# Reshaping a minibinder's interface with a DNA repair methyltransferase

The starting design is an 89-residue helical minibinder set against methylated-DNA--[protein]-cysteine S-methyltransferase. All structures and binding outcomes here come from a structure prediction model, with none measured experimentally.

Target: MKNLKMKGTEFQKKVWKEILLIPYGETRTYSEIALAIGNPAAIRAVANACGKNNIAIFIPCHRVVGKNNIGGYKWGLEKKIWLIELEKKVSKTHIQ

Starting design: MKKLLKYLFKLIKIKNKKDKIILKEFEKGGEFLNGHSAFAMIMSTFISRMNLSLEETEEFAKEVLRELKKEDPKQYKEVIKELGLEEVD

Folding the sequences together gives this model.
């Protein structure tokens, strides 16, 4: 029996759990994620975890950016920028 | 794209105005958002609104894929292949 299971190291799972906490319409830096999981030196490893396939493609990795750049995205930078901007637009929409 | 949006509508139960605004923007995307990357992008956007744990995210993704498999087996096979996902039961 083969399962669509969250595959990854314990480090990768910590990264994904932290990304899931990023509120809709907000972003965090790779450094902020590394600090939040208790491994502030692991910035490159955090970025690598964001690029994994399987269930990780459903993790909102578009919300993690570099300090001075947008960073990478599995589906390309154009789509990353578009999605970040959409979420910001919708989060600012006042609907009562 | 319309076929994928149809199945996502059923599975995510899009009900509020913000969700509908998001969906309209994905529909406007045309060829830019054409294909299975849009499926992954929509899933990631709405999963974060659901405030799911990592384990719940896995379970939800499985449910979405199982329903897609039942409703449109041809589309399901394309999604699995293009996104590099394992088969669901």
């Amino acid at each position: 029996m083969k399962n669509l299971k969250m595959k990854g190291t314990e480090f990768q799972k910590k990264v994904w759990k932290e990304i899931l906490l990023i509120p809709y319409g907000e972003t965090r830096t790779y450094s902020e994620i590394a600090l939040a999981i208790g491994n502030p030196a692991a910035i490159r490893a955090v970025a690598n975890a964001c690029g994994k396939n399987n269930i990780a493609i459903f993790i909102p990795c578009h919300r993690v950016v570099g300090k001075n750049n947008i960073g990478g995205y599995k589906w390309g930078l154009e789509k990353k920028i578009w999605l970040i901007e959409l979420e910001k637009k919708v989060s600012k929409t006042h609907i009562q | 794209m319309k076929k994928l949006l149809k199945y996502l509508f059923k599975l995510i139960k899009i009900k509020n105005k913000k969700d509908k605004i998001i969906l309209k923007e994905f529909e406007k995307g045309g060829e830019f958002l054409n294909g299975h990357s849009a499926f992954a992008m929509i899933m990631s956007t709405f999963i974060s609104r659901m405030n799911l744990s990592l384990e719940e995210t896995e379970e939800f993704a499985k449910e979405v894929l199982r329903e897609l498999k039942k409703e449109d087996p041809k589309q399901y096979k394309e999604v699995i292949k293009e996104l590099g996902l394992e088969e669901v039961d």

Binder helix 3 runs through the middle of the interface, across target F58, W75 and R63. Helix 2 follows the target from W82 to I95, helix 4 meets target W16, L20 and I55, and binder L83 and L85 rest near target I57.

Each candidate mutates the working design, the best one so far. Residues belong to the binder unless labelled as the target's.

## The central helix and its flanks

Candidate 1 combines I22V, F32Y and S44L, and ranks lower. Leucine 44 reaches target I57 and I59 as well as the F58 and P60 that serine met. However, the shorter V22 loses target Y24, and Y32 gives up target E78 and K79. These losses may outweigh the added central contact.

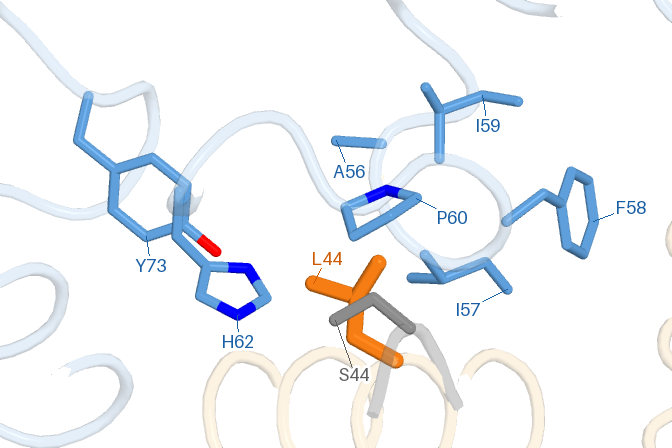
S44L beside target I57, F58, I59 and P60, with the old side chain gray, the new one orange and the target's residues blue. The close-ups each come from a single predicted structure, whose polar contacts are dashed; only those that persist from model to model count as bonds in the text.

With F26S, T45F, E58L and K62L, candidate 2 is predicted to diminish binding. Its placement is too uncertain for new contacts to be read. Removing the F26 ring from target W82, L83 and L86 is one plausible cause.

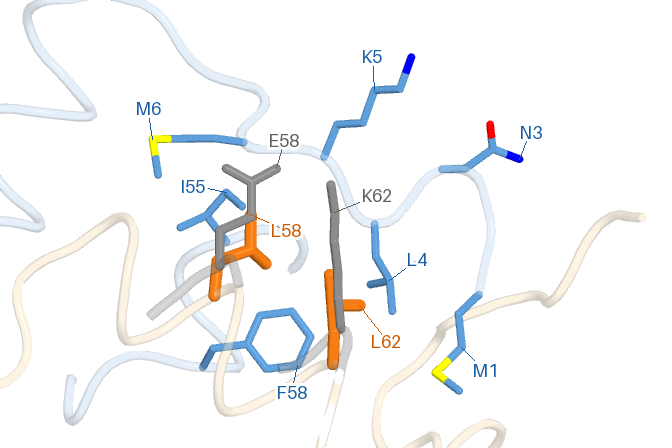
E58L and K62L near target L4, M6 and I55.

Candidate 3 carries F32V, E58K, V88M and D89E, and predicted binding is reduced. V32 keeps the phenylalanine's neighbours but loses the backbone hydrogen bond to target K79. K58 leaves target I55, and the altered tail only grazes the target's N-terminus, apparently offering little in return.

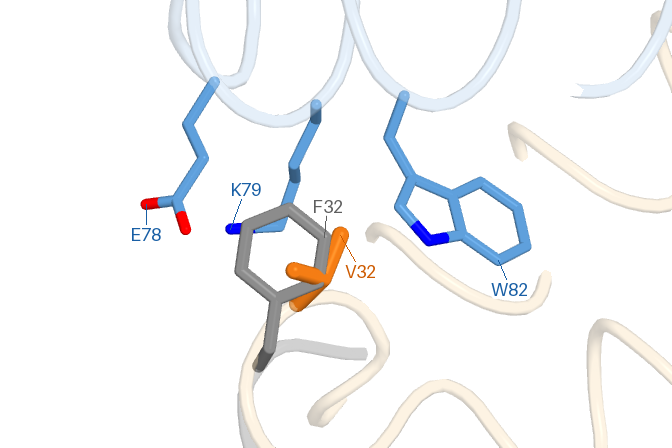
F32V beside target E78, K79 and W82.

E58V alone, candidate 4, leaves predicted binding essentially unchanged. This helix 4 position exchanges contact with target I55 for target L4 and M6, seemingly an even trade. The mutation is not kept.

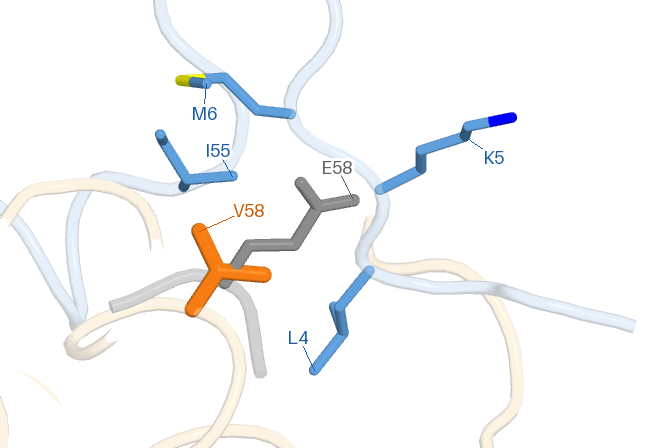
E58V among target L4, K5, M6 and I55.

## Along the target helix bearing K79 and W82

Candidate 5 brings F32R, K62R, E86Q and E87D, and ranks about the same. R32 replaces aromatic packing and a backbone hydrogen bond with a salt bridge to target E78, while the other mutated residues make no lasting target contact. The starting sequence remains the working design.

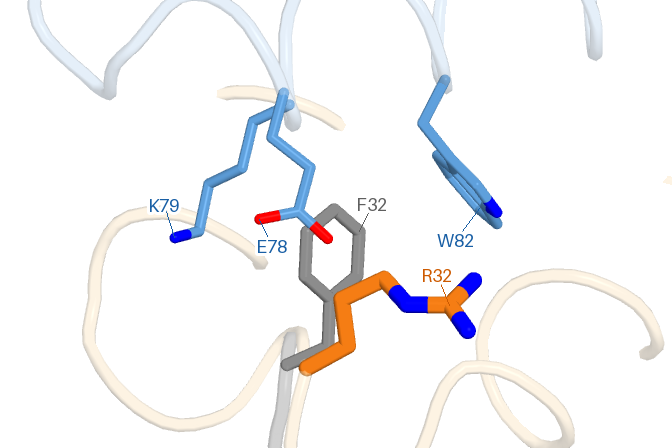
F32R with target E78, K79 and W82.

Candidate 6 introduces S37E, T45S and E58W, which together are predicted to boost binding. E37 keeps serine's contacts with target W75 and K79 and adds a salt bridge to that lysine. Where threonine leaned on target Y24, S45 hydrogen-bonds to target Y24 and E87, with a backbone hydrogen bond to target R63.

W58 is large enough to span target M6 and I55 while hydrogen-bonding to the backbone of target L4. Any of these gains could contribute, and all three mutations enter the working design.

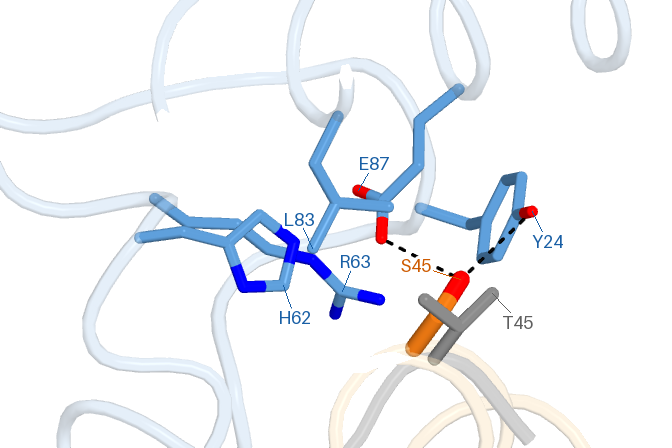
T45S among target Y24, R63 and E87.

Candidate 7, with I12L, G29R, L33F and R49K, ranks higher. Glycine 29 hardly reached target W82, whereas arginine lies against that ring and pairs with target E78. F33 retains target K79 and W82, K49 retains target Y24, and L12 stays off the interface. Fuller coverage of the tryptophan is a reasonable explanation, and all four mutations are carried forward.

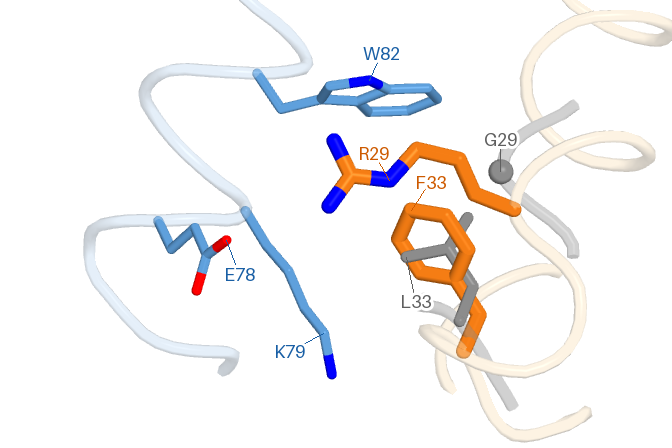
L33F and G29R beside target E78, K79 and W82.

Candidate 8, the single mutation M41S, is predicted to destabilize the complex. From helix 3, methionine extends among target Y73, W75, K79, W82 and L83. Serine reaches only the last of these, probably leaving a largely hydrophobic pocket underfilled.

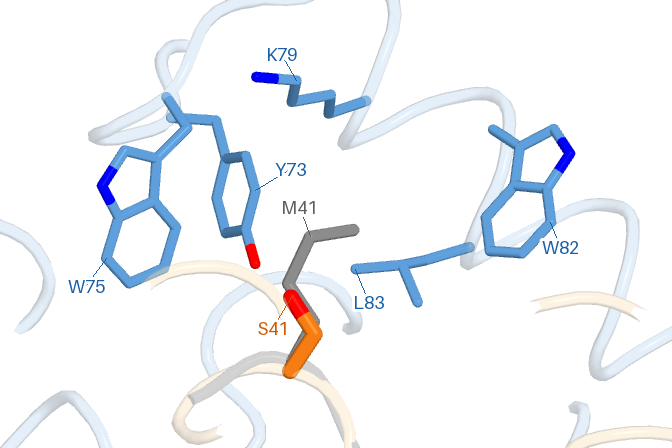
M41S amid target Y73, W75, K79, W82 and L83.

M41F, candidate 9, ranks lower. Phenylalanine preserves most of methionine's contacts but misses target W82. Hydrophobic bulk alone therefore seems insufficient: a flexible chain may follow this pocket better than a rigid ring. M41 stays.

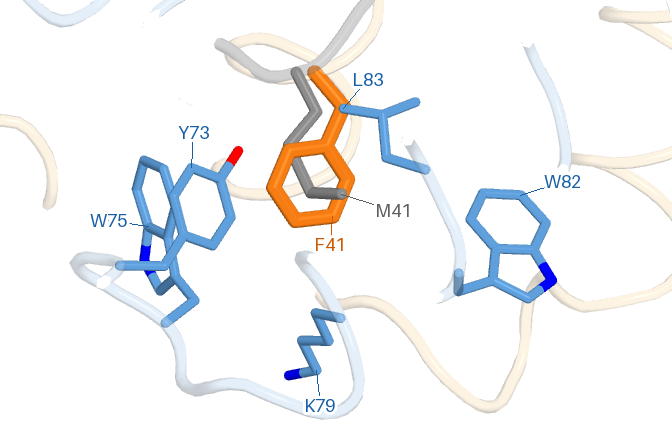
M41F amid target Y73, W75, K79, W82 and L83.

## Helix 4 and the binder's periphery

For candidate 10, with R29T, S45D, L54T and E55L, predicted binding is sharply reduced. L54 sat among target M6, K13, W16, K17 and L20, but threonine merely brushes the last, although L55 picks up target M6. T29 loses the salt bridge to target E78. D45 gains one to target R63 yet puts negative charge beside target E87. Lost packing and repulsion may both count.

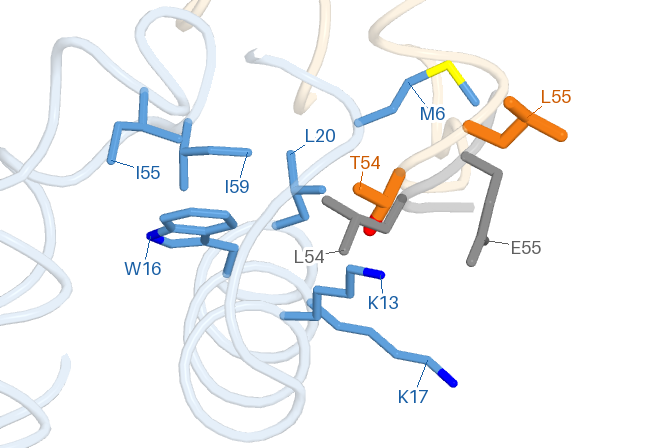
L54T and E55L near target M6, W16, K17 and L20.

Candidate 11 makes one mutation, Y7L, and predicted binding is improved. Neither side chain at this helix 1 position has a persistent target contact, and K62 loses a hydrogen bond to the backbone of target L4, so the contacts do not explain the gain. Y7L joins the working design.

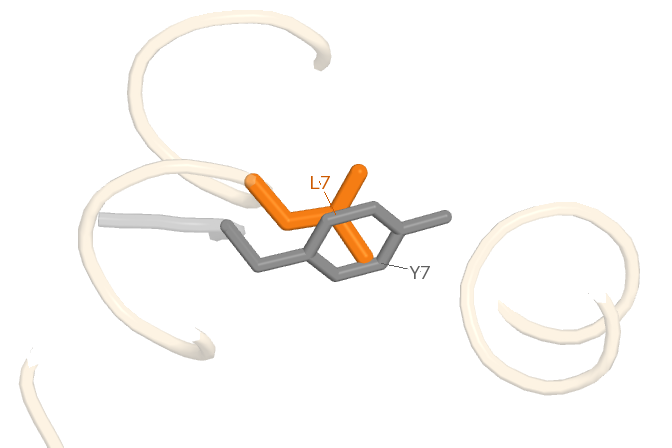
Y7L, with no target residue near enough to be drawn.

Candidate 12 combines L54V, T57F, L83F and E87W, and ranks far lower. The new aromatics all find partners: F57 at target L20 and F58, F83 additionally at target K74, and W87 at target N3 and L4. Yet V54 keeps only target K17 from leucine's broad patch. As in candidate 10, shortening L54 is a suspect, though it is not tested alone.

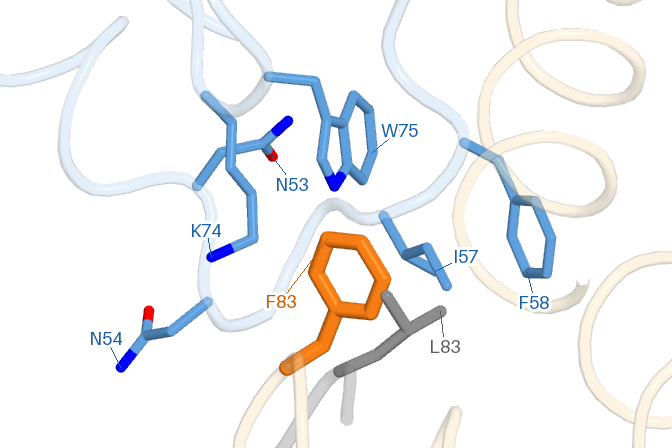
L83F beside target I57, K74 and W75.

R29V, M41I, S48Q and W58F, in candidate 13, are predicted to destabilize the complex greatly. V29 still meets target W82, but branched I41 holds only target W75 and L83. Q48 trades the hydrogen bond to target R63 for the backbone of target L20 and I22. F58 preserves tryptophan's packing but, lacking a ring NH, loses the bond to target L4. The cost may be shared among these sites.

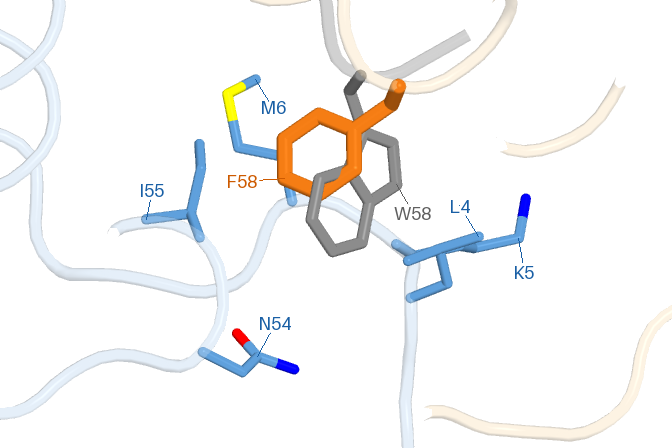
W58F near target L4, K5, M6 and I55.

## Around target I57 and W75

Candidate 14 carries F26L, E37D, K49I and L85A, and ranks much lower. D37 maintains the salt bridge to target K79, and I49 still lies against target Y24. Suspicion thus falls on the shrunken hydrophobic residues: L26 loses target L83, and A85 loses target N54 and F58.

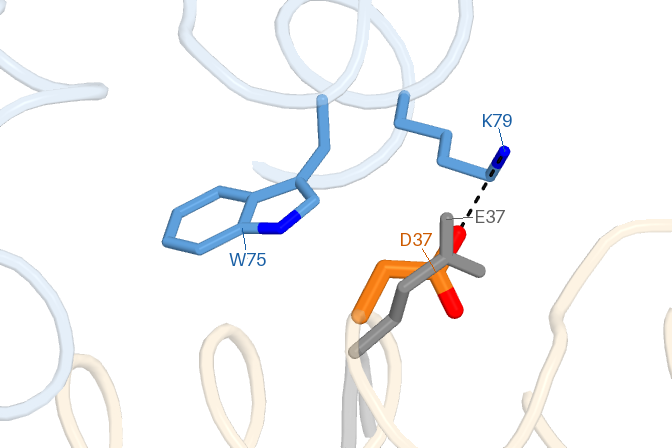
E37D beside target W75 and K79.

With F26I, K49R and L83Q in candidate 15, predicted binding is reduced. R49 keeps target Y24, and Q83 keeps target I57 and W75 while adding a hydrogen bond to target K74. The likelier costs are that I26 no longer reaches target L83 and that M41 slips from target Y73 and W75.

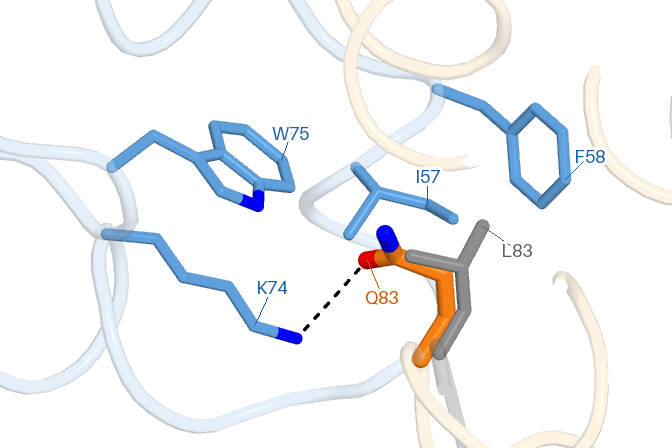
L83Q near target I57, K74 and W75.

Candidate 16, made of A40E, S44E and L83F, is predicted to diminish binding. E40 adds a salt bridge to target K74, and E44 hydrogen-bonds to target Y73 and the I57 backbone. However, position 44 leaves target F58 and position 83 leaves target W75. Burying two carboxylates where small residues sat may cost more in lost hydration than the new bonds repay.

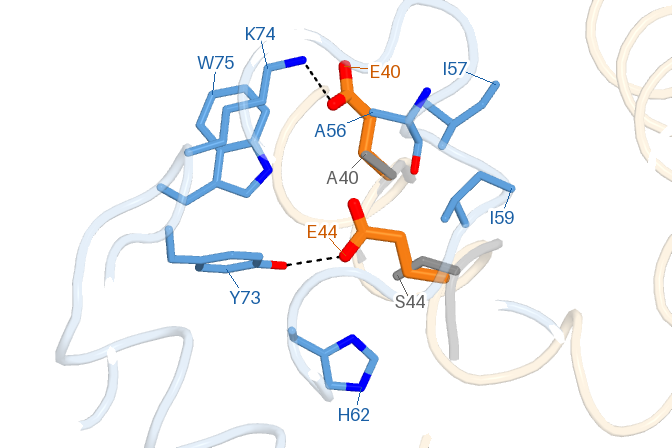
S44E and A40E among target I57, I59, Y73, K74 and W75.

## Helix 2 and the target's C-terminal end

Candidate 17 introduces K18I, F33A and S44G, and ranks far lower. I18 forfeits lysine's hydrogen bonds to the backbone of target S91 and T93. A33 falls short of target K79 and W82, and G44 only skims target F58 and its neighbours. Three regions seem to loosen at once, and glycine may also weaken helix 3.

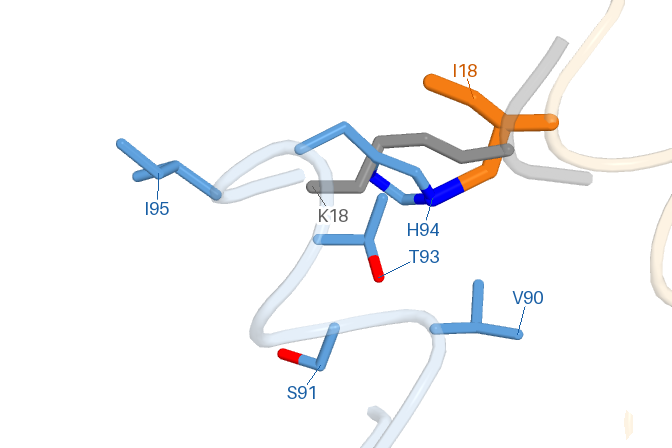
K18I near target V90, S91, T93, H94 and I95.

I22S, E37W and W58Y make candidate 18, and predicted binding is greatly reduced. S22 abandons target Y24, L86 and V90, and W37 meets target W82 instead of pairing with target K79. Y58 keeps its packing but hydrogen-bonds to target N54 instead of L4. The whole binder shifts, making individual effects hard to separate.

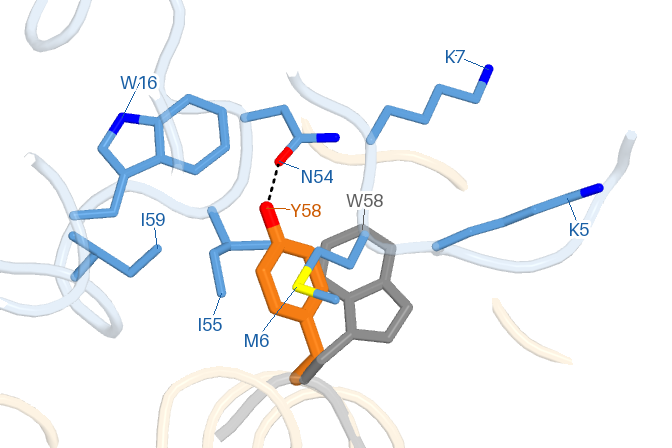
W58Y beside target K5, M6, N54 and I55.

Candidate 19 has K18P, I21R, I47Y and A61S, and ranks lower. R21 adds a hydrogen bond to target T93, Y47 engages target F58 more fully, and S61 stays against that ring. Proline, however, loses all of K18's contacts and may distort helix 2, which could outweigh those additions.

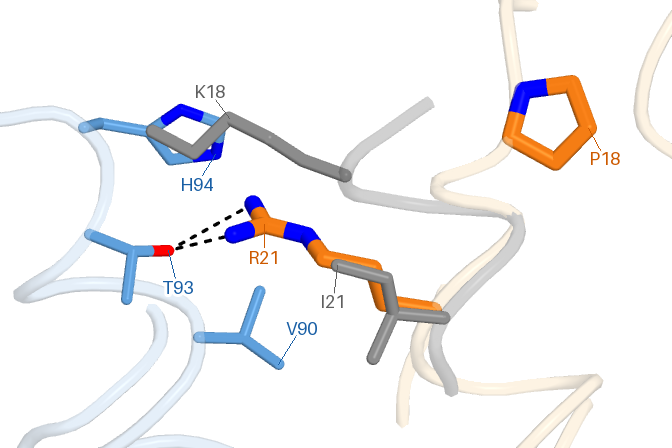
K18P and I21R near target V90, T93 and H94, with the old binder laid onto the new pose.

## The interface as a whole

The best design overall is candidate 11, which carries Y7L, I12L, G29R, L33F, S37E, T45S, R49K and E58W. It ranks far higher than the start, and its interface is predicted with confidence.

Final design: MKKLLKLLFKLLKIKNKKDKIILKEFEKRGEFFNGHEAFAMIMSSFISKMNLSLEETWEFAKEVLRELKKEDPKQYKEVIKELGLEEVD

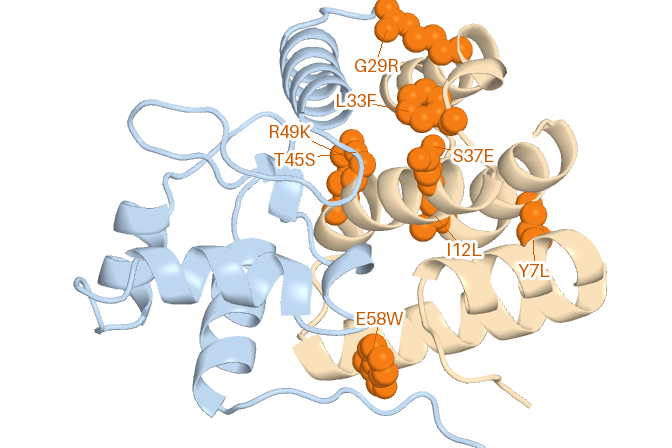
The final complex, with the target pale blue, the binder pale orange and side chains that differ from the start as orange spheres.

At the centre, the predictions favor a flexible methionine at position 41, in the pocket bounded by target W75, W82 and L83. Single mutations support this choice, as well as leucine at position 7, away from the interface.

The other preferences are inferred from combined mutations. Hydrophobic contact appears to rest on I22 and F26 along helix 2, F33 and the long R29 side chain against target W82, L54 by target W16 and L20, and L83 and L85 by target I57 and F58. Tryptophan at 58 offers both packing and a hydrogen bond. The favored polar groups have specific partners: K18 with the target's C-terminal backbone, an acid at 37 with target K79, and serines at 45 and 48 with target E87 and R63.

The predictions argue against shrinking the hydrophobic anchors, placing acids at 40, 44 or 45, and putting glycine or proline into the interface helices. They favor adding contacts while preserving the existing anchors, since a new bond or ring often fails to make up for packing lost elsewhere.